# Side-chain changes at the interface between a nanobody and a SpaA pilin-related protein

The target was a SpaA isopeptide-forming pilin-related protein from Prolixibacteraceae, or possibly one domain of it: MKRFNLIAVLTLVLSIWSCTDEEYVKPAPQLQIAVISKYLTPIDGANVTLYNTENDLLMKTDPISTLQTDQAGQALFENLEEQRYFFYVEKDGLDNTSDVAATKNAIETGQRFEVVVKIATPIEY

The starting binder was a nanobody of 115 residues: EVQLVESGGGLVQAGESLRLSCAASGSTSGIFIMGWYRQPPGKQREGVAAIYSSGIKVYAESVKGRFAISKANAKNTVYLQMNSLRPEDTAVYYCKVYSYRGDYWGQGTQVTVSS

The predicted pose of the binder on its target:
């Protein structure tokens, strides 16, 4: 058997991963949401729900997942895709309708993107 | 368990700068946020700036572009550089740290900005 045929198969596997298993595999994108009050205090136990699109966020349909913030006010979403993400954050009747609700750009493989989100009294529309 | 010592306050004229320092001592492991609060005369205390252990910085809207928070991890010290000071920045400034063992306040330092 031509062992260079085996090399061609390994090359195909490498192209699927964009990096070799032997050299380096960048981790999937991560998004860390840090939740604070309007007084700049960390919010423990806030619910953070991710969505793929702005419309899904607005309609509250097809959520990716929900995490609660820890004592430092942080929630970490792992194994994400290279895209923008949209999020709803709420605790005790407060939410992020008056602050940031999306990543500015698509997040990237090999990066942990961090966003600080303030929650306050919901904005009436 | 954590002691906080603020310094750098004083009397300055509008447009001048001050740098506040807050040194943390004691059981400083587990601090995840260090920040500054202020209480203007006759008003409620308000947040000014905070820095996460990750290095992420947050500011009150009224001070963005004028104030800069930073930290020296080896000294467990947080700094507040206050530029282009205005009379409305007059307040007692408090250092605060957030720790997994609890929150701690400094005793405060007076900043007075005259017109």
């Amino acid at each position: 058997m031509k062992r260079f045929n085996l090399i061609a198969v390994l090359t195909l596997v490498l192209s699927i991963w964009s990096c070799t298993d032997e050299e380096y595999v960048k981790p999937a994108p991560q998004l860390q949401i840090a939740v604070i009050s309007k007084y700049l205090t960390p919010i423990d136990g806030a619910n953070v729900t991710l969505y793929n699109t702005e419309n899904d966020l607005l309609m509250k349909t097809d959520p990716i997942s929900t995490l609660q913030t820890d004592q430092a006010g942080q929630a970490l979403f792992e194994n994400l895709e290279e895209q923008r993400y949209f999020f709803y954050v709420e605790k005790d009747g407060l939410d992020n309708t008056s602050d940031v609700a999306a990543t500015k750009n698509a997040i990237e493989t090999g990066q942990r993107f961090e966003v600080v989100v303030k929650i306050a009294t919901p904005i009436e529309y | 368990e954590v002691q906080l010592v603020e310094s750098g306050g004083g009397l300055v004229q509008a447009g001048e700068s001050l740098r506040l320092s807050c040194a943390a001592s004691g059981s400083t492991s587990g601090i995840f946020i260090m920040g500054w609060y202020r209480q203007p005369p006759g008003k409620q205390r308000e947040g000014v700036a905070a820095i996460y252990s990750s290095g992420i910085k947050v500011y009150a809207e009224s001070v963005k572009g004028r104030f800069a928070i930073s930290k020296a991890n080896a000294k467990n010290t947080v700094y507040l550089q206050m530029n282009s000071l205005r009379p409305e920045d007059t307040a007692v400034y408090y250092c605060k740290v957030y720790s997994y063992r609890g929150d701690y306040w400094g005793q405060g330092t007076q900043v007075t900005v005259s017109s």

The site comprised target strand residues, including Ala34, Ile36, Gln74, Glu114, Val116 and Lys118, and loop segments at Tyr39 to Pro42 and Gln71 to Ala72. The binder's CDR1 and CDR3 met the loops, CDR2 lay mainly against the strands, and framework Tyr37 hydrogen-bonded to the backbone of target Leu40. Numbering is sequential along each chain and follows no antibody scheme.

All structures and shifts in binding were computed, and none was checked by experiment. Each candidate carried one change and was compared with the best design so far.

## CDR1 and the CDR2 turn

The first candidate carried F32N, replacing a CDR1 phenylalanine that rested on target Gln71 and Ala72. It was predicted to lose much of its affinity. No reliable bound arrangement emerged, so new contacts could not be assigned, but a small polar amide was probably a poor substitute for the broad face of the ring.

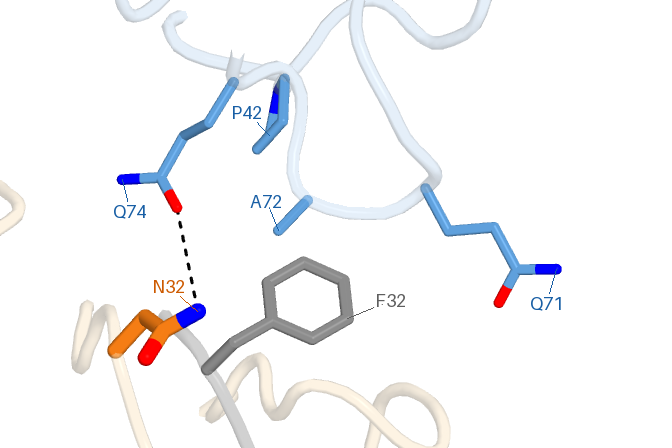
F32N is shown near target Pro42, Gln71, Ala72 and Gln74, with the old side chain in gray, the new one in orange and target residues in blue. The close-ups each come from a single predicted structure, whose polar contacts are dashed; the discussion ignores those that don't recur across predictions.

I56A shortened a CDR2 side chain that lay against target Glu114. Upon this change the complex was predicted to form more readily, and the candidate became the best design so far. Ala56 still touched Glu114, while target Lys118 gained a contact with binder Val58 and a hydrogen bond to the backbone of binder Tyr59. Removing bulk may have let this stretch of CDR2 settle closer to the target strand.

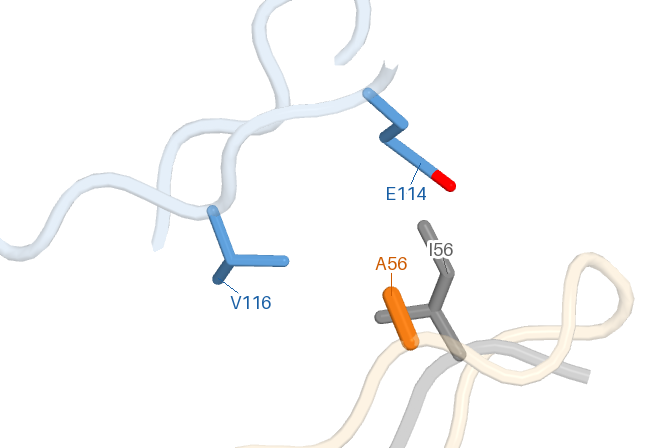
I56A is shown beside target Glu114 and Val116.

With Ala56 carried forward, S54N altered the binder serine that hydrogen-bonded to target Glu114. The candidate was expected to bind far more weakly, and it could not be placed on the target with confidence. Asparagine can also donate hydrogen bonds, so the difficulty may have lain in its greater size and different reach.

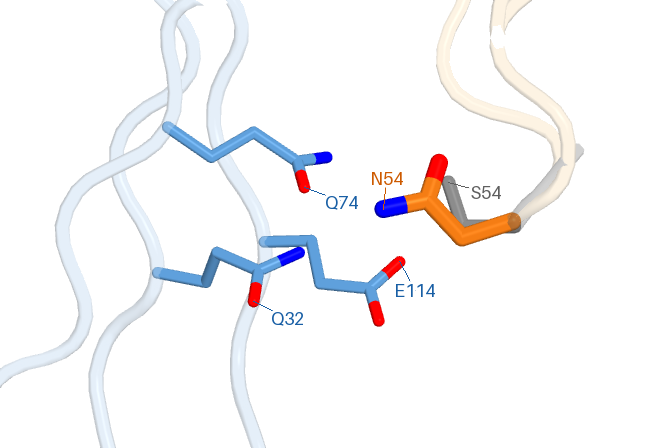
S54N is shown with target Gln32, Gln74 and Glu114.

## Packing against the target's loops and strands

In CDR3, Y98L exchanged the tyrosine lying on target Pro42 for a branched aliphatic residue. This yielded a binder modelled to grip the target much less firmly, with no dependable bound structure. Aromatic rings stack well against proline, and leucine, although hydrophobic, presumably lacked the flat surface needed.

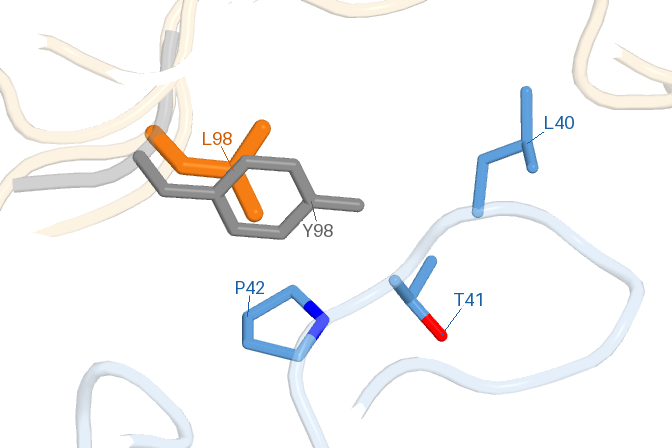
Y98L is shown beside target Leu40, Thr41 and Pro42.

F32T put threonine in place of binder Phe32, which in the best design so far contacted target Ala72. When it was applied, predicted binding fell sharply. The position of the binder became uncertain, plausibly because a short, branched side chain could not cover the surface that the ring had occupied.

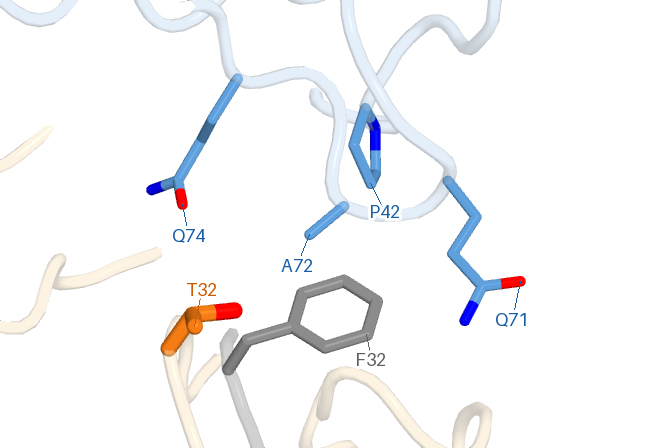
F32T is shown near target Pro42, Gln71, Ala72 and Gln74.

V58Q introduced an amide where the binder's valine nestled among target Ile36, Leu40 and Lys118. The candidate was predicted to suffer a large loss of affinity and gave no trustworthy complex. Isoleucine, leucine and the hydrocarbon stem of lysine form a nonpolar setting, in which a longer polar side chain would probably shed water without finding replacement hydrogen bonds.

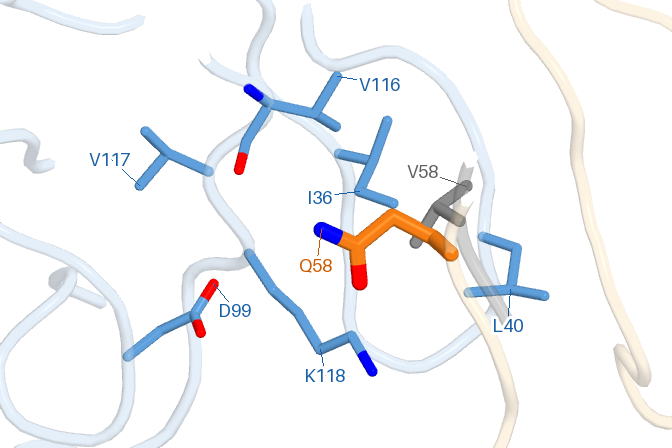
V58Q is shown among target residues including Ile36, Leu40, Val116 and Lys118.

Y98F removed only the hydroxyl from the binder ring that sat on target Pro42. The complex was computed to form more readily, and this candidate, carrying Ala56 and Phe98, became the best design so far. Phe98 contacted both Thr41 and Pro42 of the target, and binder Phe32 now reached Pro42 as well. Without a hydroxyl to accommodate, the ring may have seated more snugly against the loop.

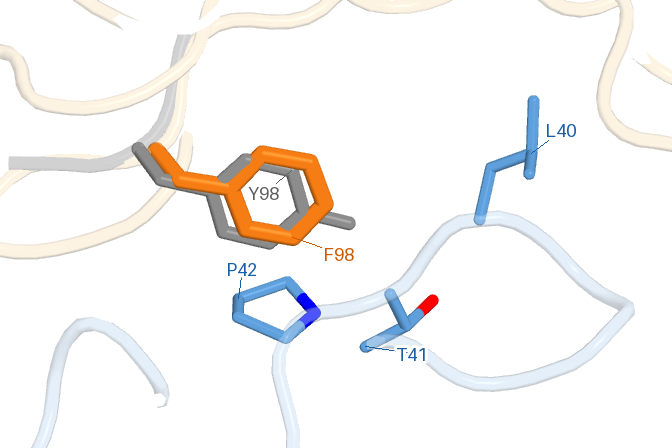
Y98F is shown with target Leu40, Thr41 and Pro42.

Y59A removed the ring from a binder residue whose backbone hydrogen-bonded to target Lys118. The candidate was expected to bind about as tightly as the best design so far, and Tyr59 was retained. The hydrogen bond survived with alanine, as suited a main-chain interaction, which suggested that the side chain contributed little. A contact between binder Tyr100 and target Ala72 disappeared at no evident cost.

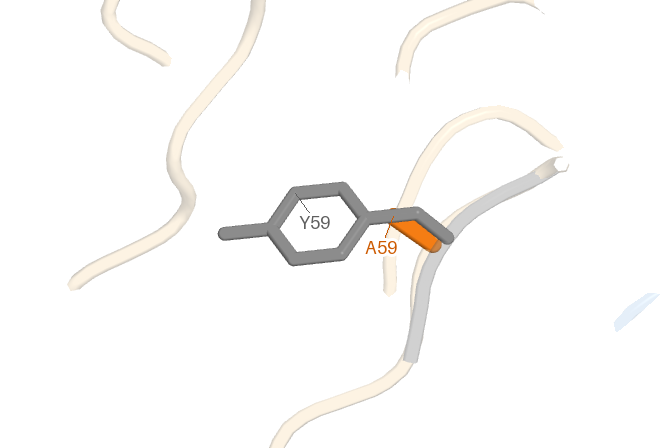
Y59A is shown alone, since no target residue lay close enough to be drawn.

## Around target Pro42

I33H placed an imidazole in CDR1, where isoleucine had leaned on target Pro42. The resulting binder was predicted to hold the target far less firmly. His33 nevertheless kept the Pro42 contact and hydrogen-bonded to the backbone of target Leu40, and binder Tyr52 gained a contact with target Ile36. Binder Tyr37, however, lost its packing against Leu40. That loss, together with the cost of burying a rigid polar ring, may have outweighed the new bond.

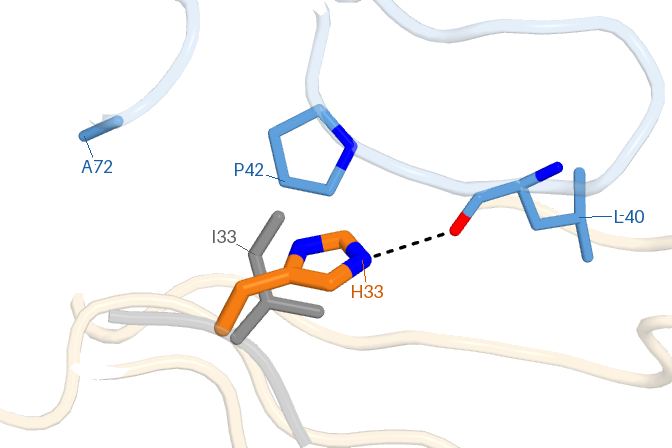
I33H is shown near target Leu40, Pro42 and Ala72.

F98N substituted a small amide for the binder ring that covered target Thr41 and Pro42. With this change, computed binding went down. Asn98 touched Pro42 but no longer Thr41, consistent with a smaller packing surface. The contacts did not explain why the penalty was milder than the one seen earlier for leucine.

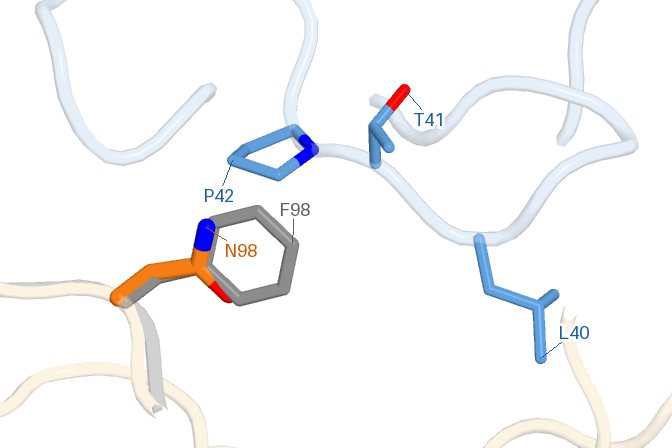
F98N is shown beside target Leu40, Thr41 and Pro42.

F98W offered the same target residues, Thr41 and Pro42, a larger aromatic partner. The candidate was predicted to lose a great deal of affinity. Trp98 kept both contacts, but binder Phe32 parted from Pro42. Binder Tyr37 also lost its packing and hydrogen bond with target Leu40, bonding instead to the backbone of target Tyr39. The indole seemed too bulky to fit without displacing its neighbours.

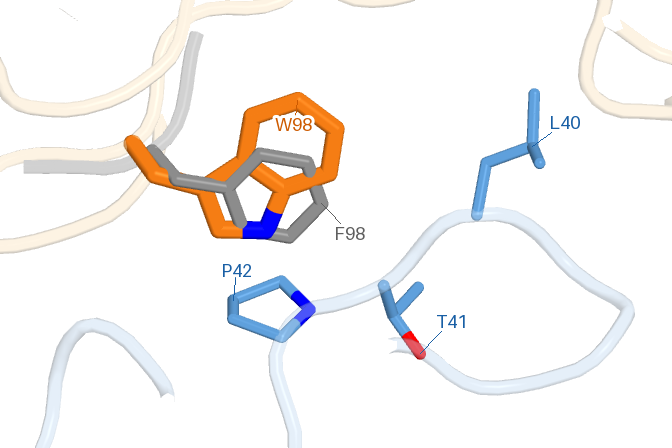
F98W is shown with target Leu40, Thr41 and Pro42.

## The CDR2 face and neighbouring CDR1

Y52L replaced the CDR2 tyrosine that lay across target Ala34 and Val116. The modelled complex formed about as readily as before, and the change was not carried forward. Leu52 only grazed target Ala34, Glu114 and Val116, and binder Val58 lost contact with target Ile36. The tolerance of this looser packing suggested that the ring was not essential in this design.

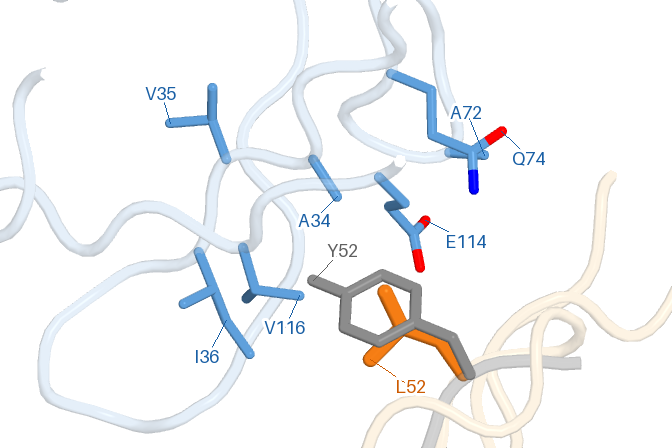
Y52L is shown among target residues including Ala34, Ile36, Glu114 and Val116.

A50K put a long, charged side chain on a binder position that made only glancing contact with target Leu40. The candidate was expected to bind much more weakly, and no convincing bound arrangement was found. Alanine had probably occupied a confined, nonpolar space with neither room for lysine nor a partner for its charge, so its sparse contacts did not imply that the position was free to vary.

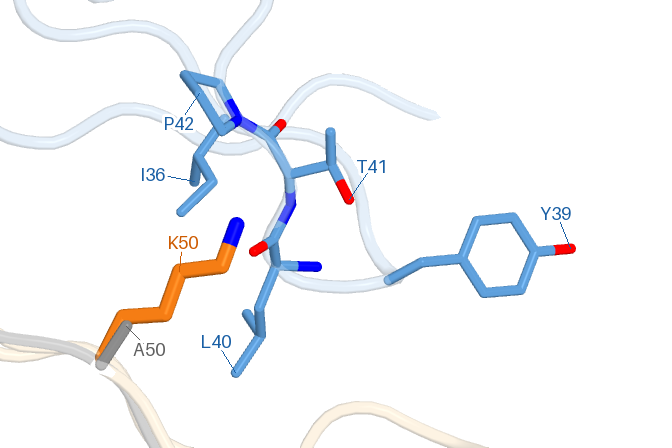
The A50K variant is laid onto the earlier design's pose, near target Ile36, Tyr39, Leu40, Thr41 and Pro42.

F32L changed binder Phe32, by now in contact with target Pro42 and Ala72, to another hydrophobic residue. It produced a binder with a far weaker predicted grip and no well-defined placement. Together with the asparagine and threonine results, this suggested that the position depended on the shape of the ring and that nonpolar character alone was insufficient.

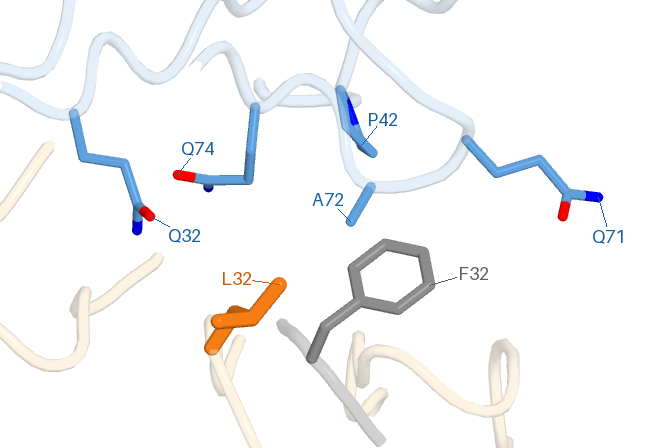
F32L is shown near target Gln32, Pro42, Gln71, Ala72 and Gln74.

Y52P introduced proline where the binder's tyrosine met target Ala34 and Val116. Once it was applied, predicted binding dropped steeply. Pro52 merely brushed Val116. Because leucine had been tolerated with little contact, the likelier cause lay in the main chain, where proline restricts rotation and removes an amide hydrogen, and so could have distorted CDR2.

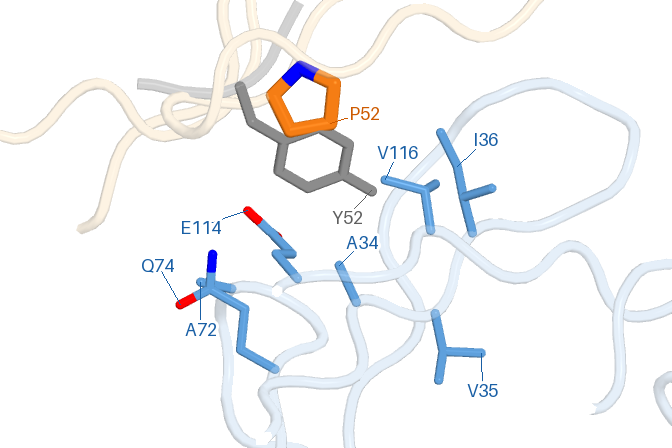
Y52P is shown among target residues including Ala34, Ile36, Gln74 and Val116.

F32M set a long, flexible thioether in place of the binder ring bridging target Pro42 and Ala72. The candidate was computed to lose affinity heavily, and its bound structure remained unresolved. Methionine approaches phenylalanine in volume, which strengthened the inference that a rigid, flat face mattered here.

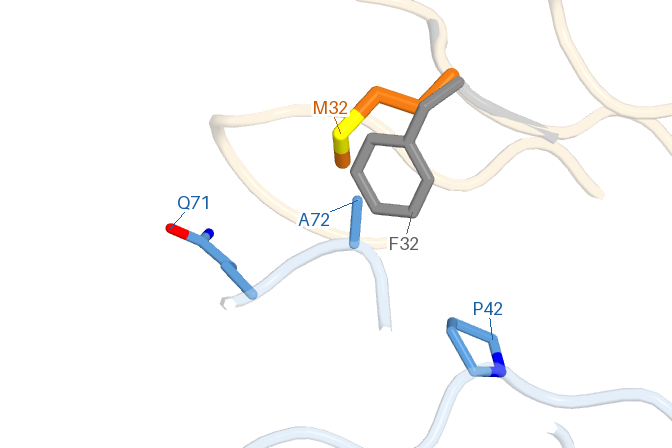
F32M is shown beside target Pro42, Gln71 and Ala72.

## The partners of target Pro42 and Glu114

F98D brought a carboxylate to the binder position that covered target Thr41 and Pro42. Upon this change the complex was predicted to form far less readily. Asp98 scarcely reached Pro42, and binder Tyr37 no longer packed against target Leu40. The candidate probably paid both for losing the ring and for holding a charge against an uncharged surface.

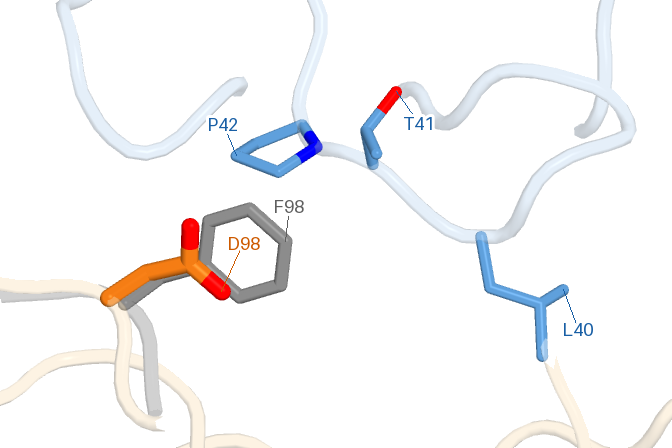
F98D is shown with target Leu40, Thr41 and Pro42.

S54K placed a positive charge where the binder's serine hydrogen-bonded to the acidic target Glu114. The candidate was expected to bind far less tightly. Lys54 did not keep the bond to Glu114 and lay instead near target Arg112, where like charges would repel. As with asparagine, a larger side chain seemed unable to reproduce the short-range bond made by serine.

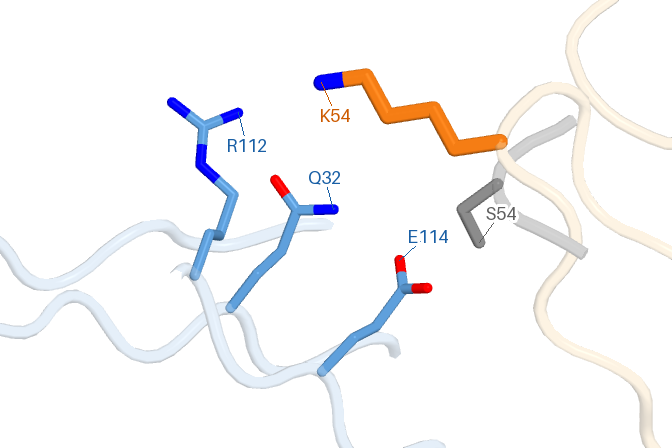
S54K is shown near target Gln32, Arg112 and Glu114.

I33M exchanged the branched binder residue on target Pro42 for an unbranched one. This yielded a binder predicted to grip the target more firmly, and it became the best design so far. Met33 stayed on Pro42, and the differences appeared in CDR2. Binder Tyr52 gained contacts with target Ile36 and Gln74 and a hydrogen bond to the backbone of target Ala72, while leaving target Val116. Binder Val58 lost its contact with Ile36. A flexible, nonpolar residue at position 33 may have preserved the packing on proline while allowing Tyr52 to settle more favorably.

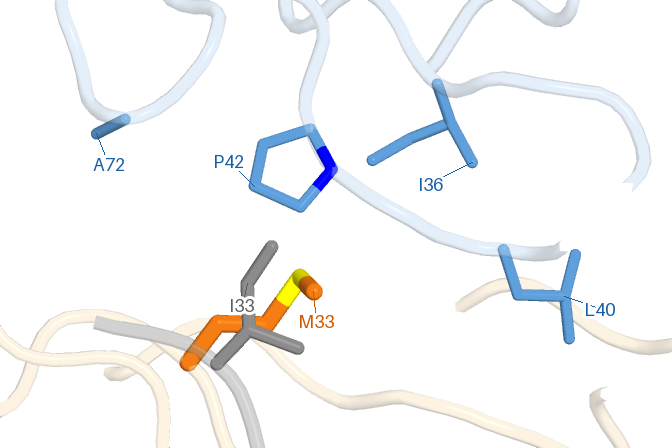
I33M is shown with target Ile36, Leu40, Pro42 and Ala72.

## The interface as a whole

The best design overall combined I56A, Y98F and I33M: EVQLVESGGGLVQAGESLRLSCAASGSTSGIFMMGWYRQPPGKQREGVAAIYSSGAKVYAESVKGRFAISKANAKNTVYLQMNSLRPEDTAVYYCKVFSYRGDYWGQGTQVTVSS

It was predicted to bind far better than the starting nanobody, and its interface was modelled with confidence.

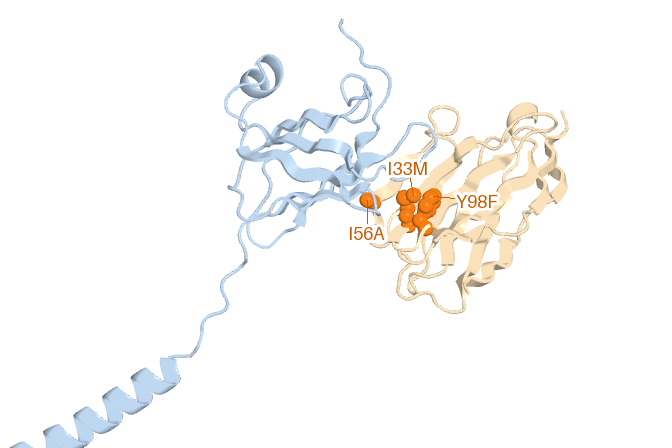
The whole final complex is shown with the target in pale blue, the binder in pale orange and the side chains that differ from the start as orange spheres.

The predictions favored a binder that surrounded target Pro42 with closely fitted nonpolar side chains. On the binder, this meant phenylalanine at position 32, flexible methionine at 33, and a single six-membered ring at 98, preferably without a hydroxyl. Binder Tyr37 on target Leu40 and binder Tyr100 on target Gln71 and Ala72 completed the loop contacts. Neither was varied, although each candidate seen to lose the packing of Tyr37 on Leu40 fared much worse.

In CDR2, the predictions favored compact residues: alanine at 50 and 56, serine at 54 to bond with target Glu114, and valine at 58 against the nonpolar patch around target Leu40. Binder position 52 accepted tyrosine or leucine, and position 59, which reached target Lys118 through its backbone, accepted tyrosine or alanine. The predictions disfavored polar or charged replacements around Pro42, aliphatic substitutes for the rings at 32 and 98, tryptophan at 98, glutamine at 58, proline at 52, and the longer side chains tried at 50 and 54.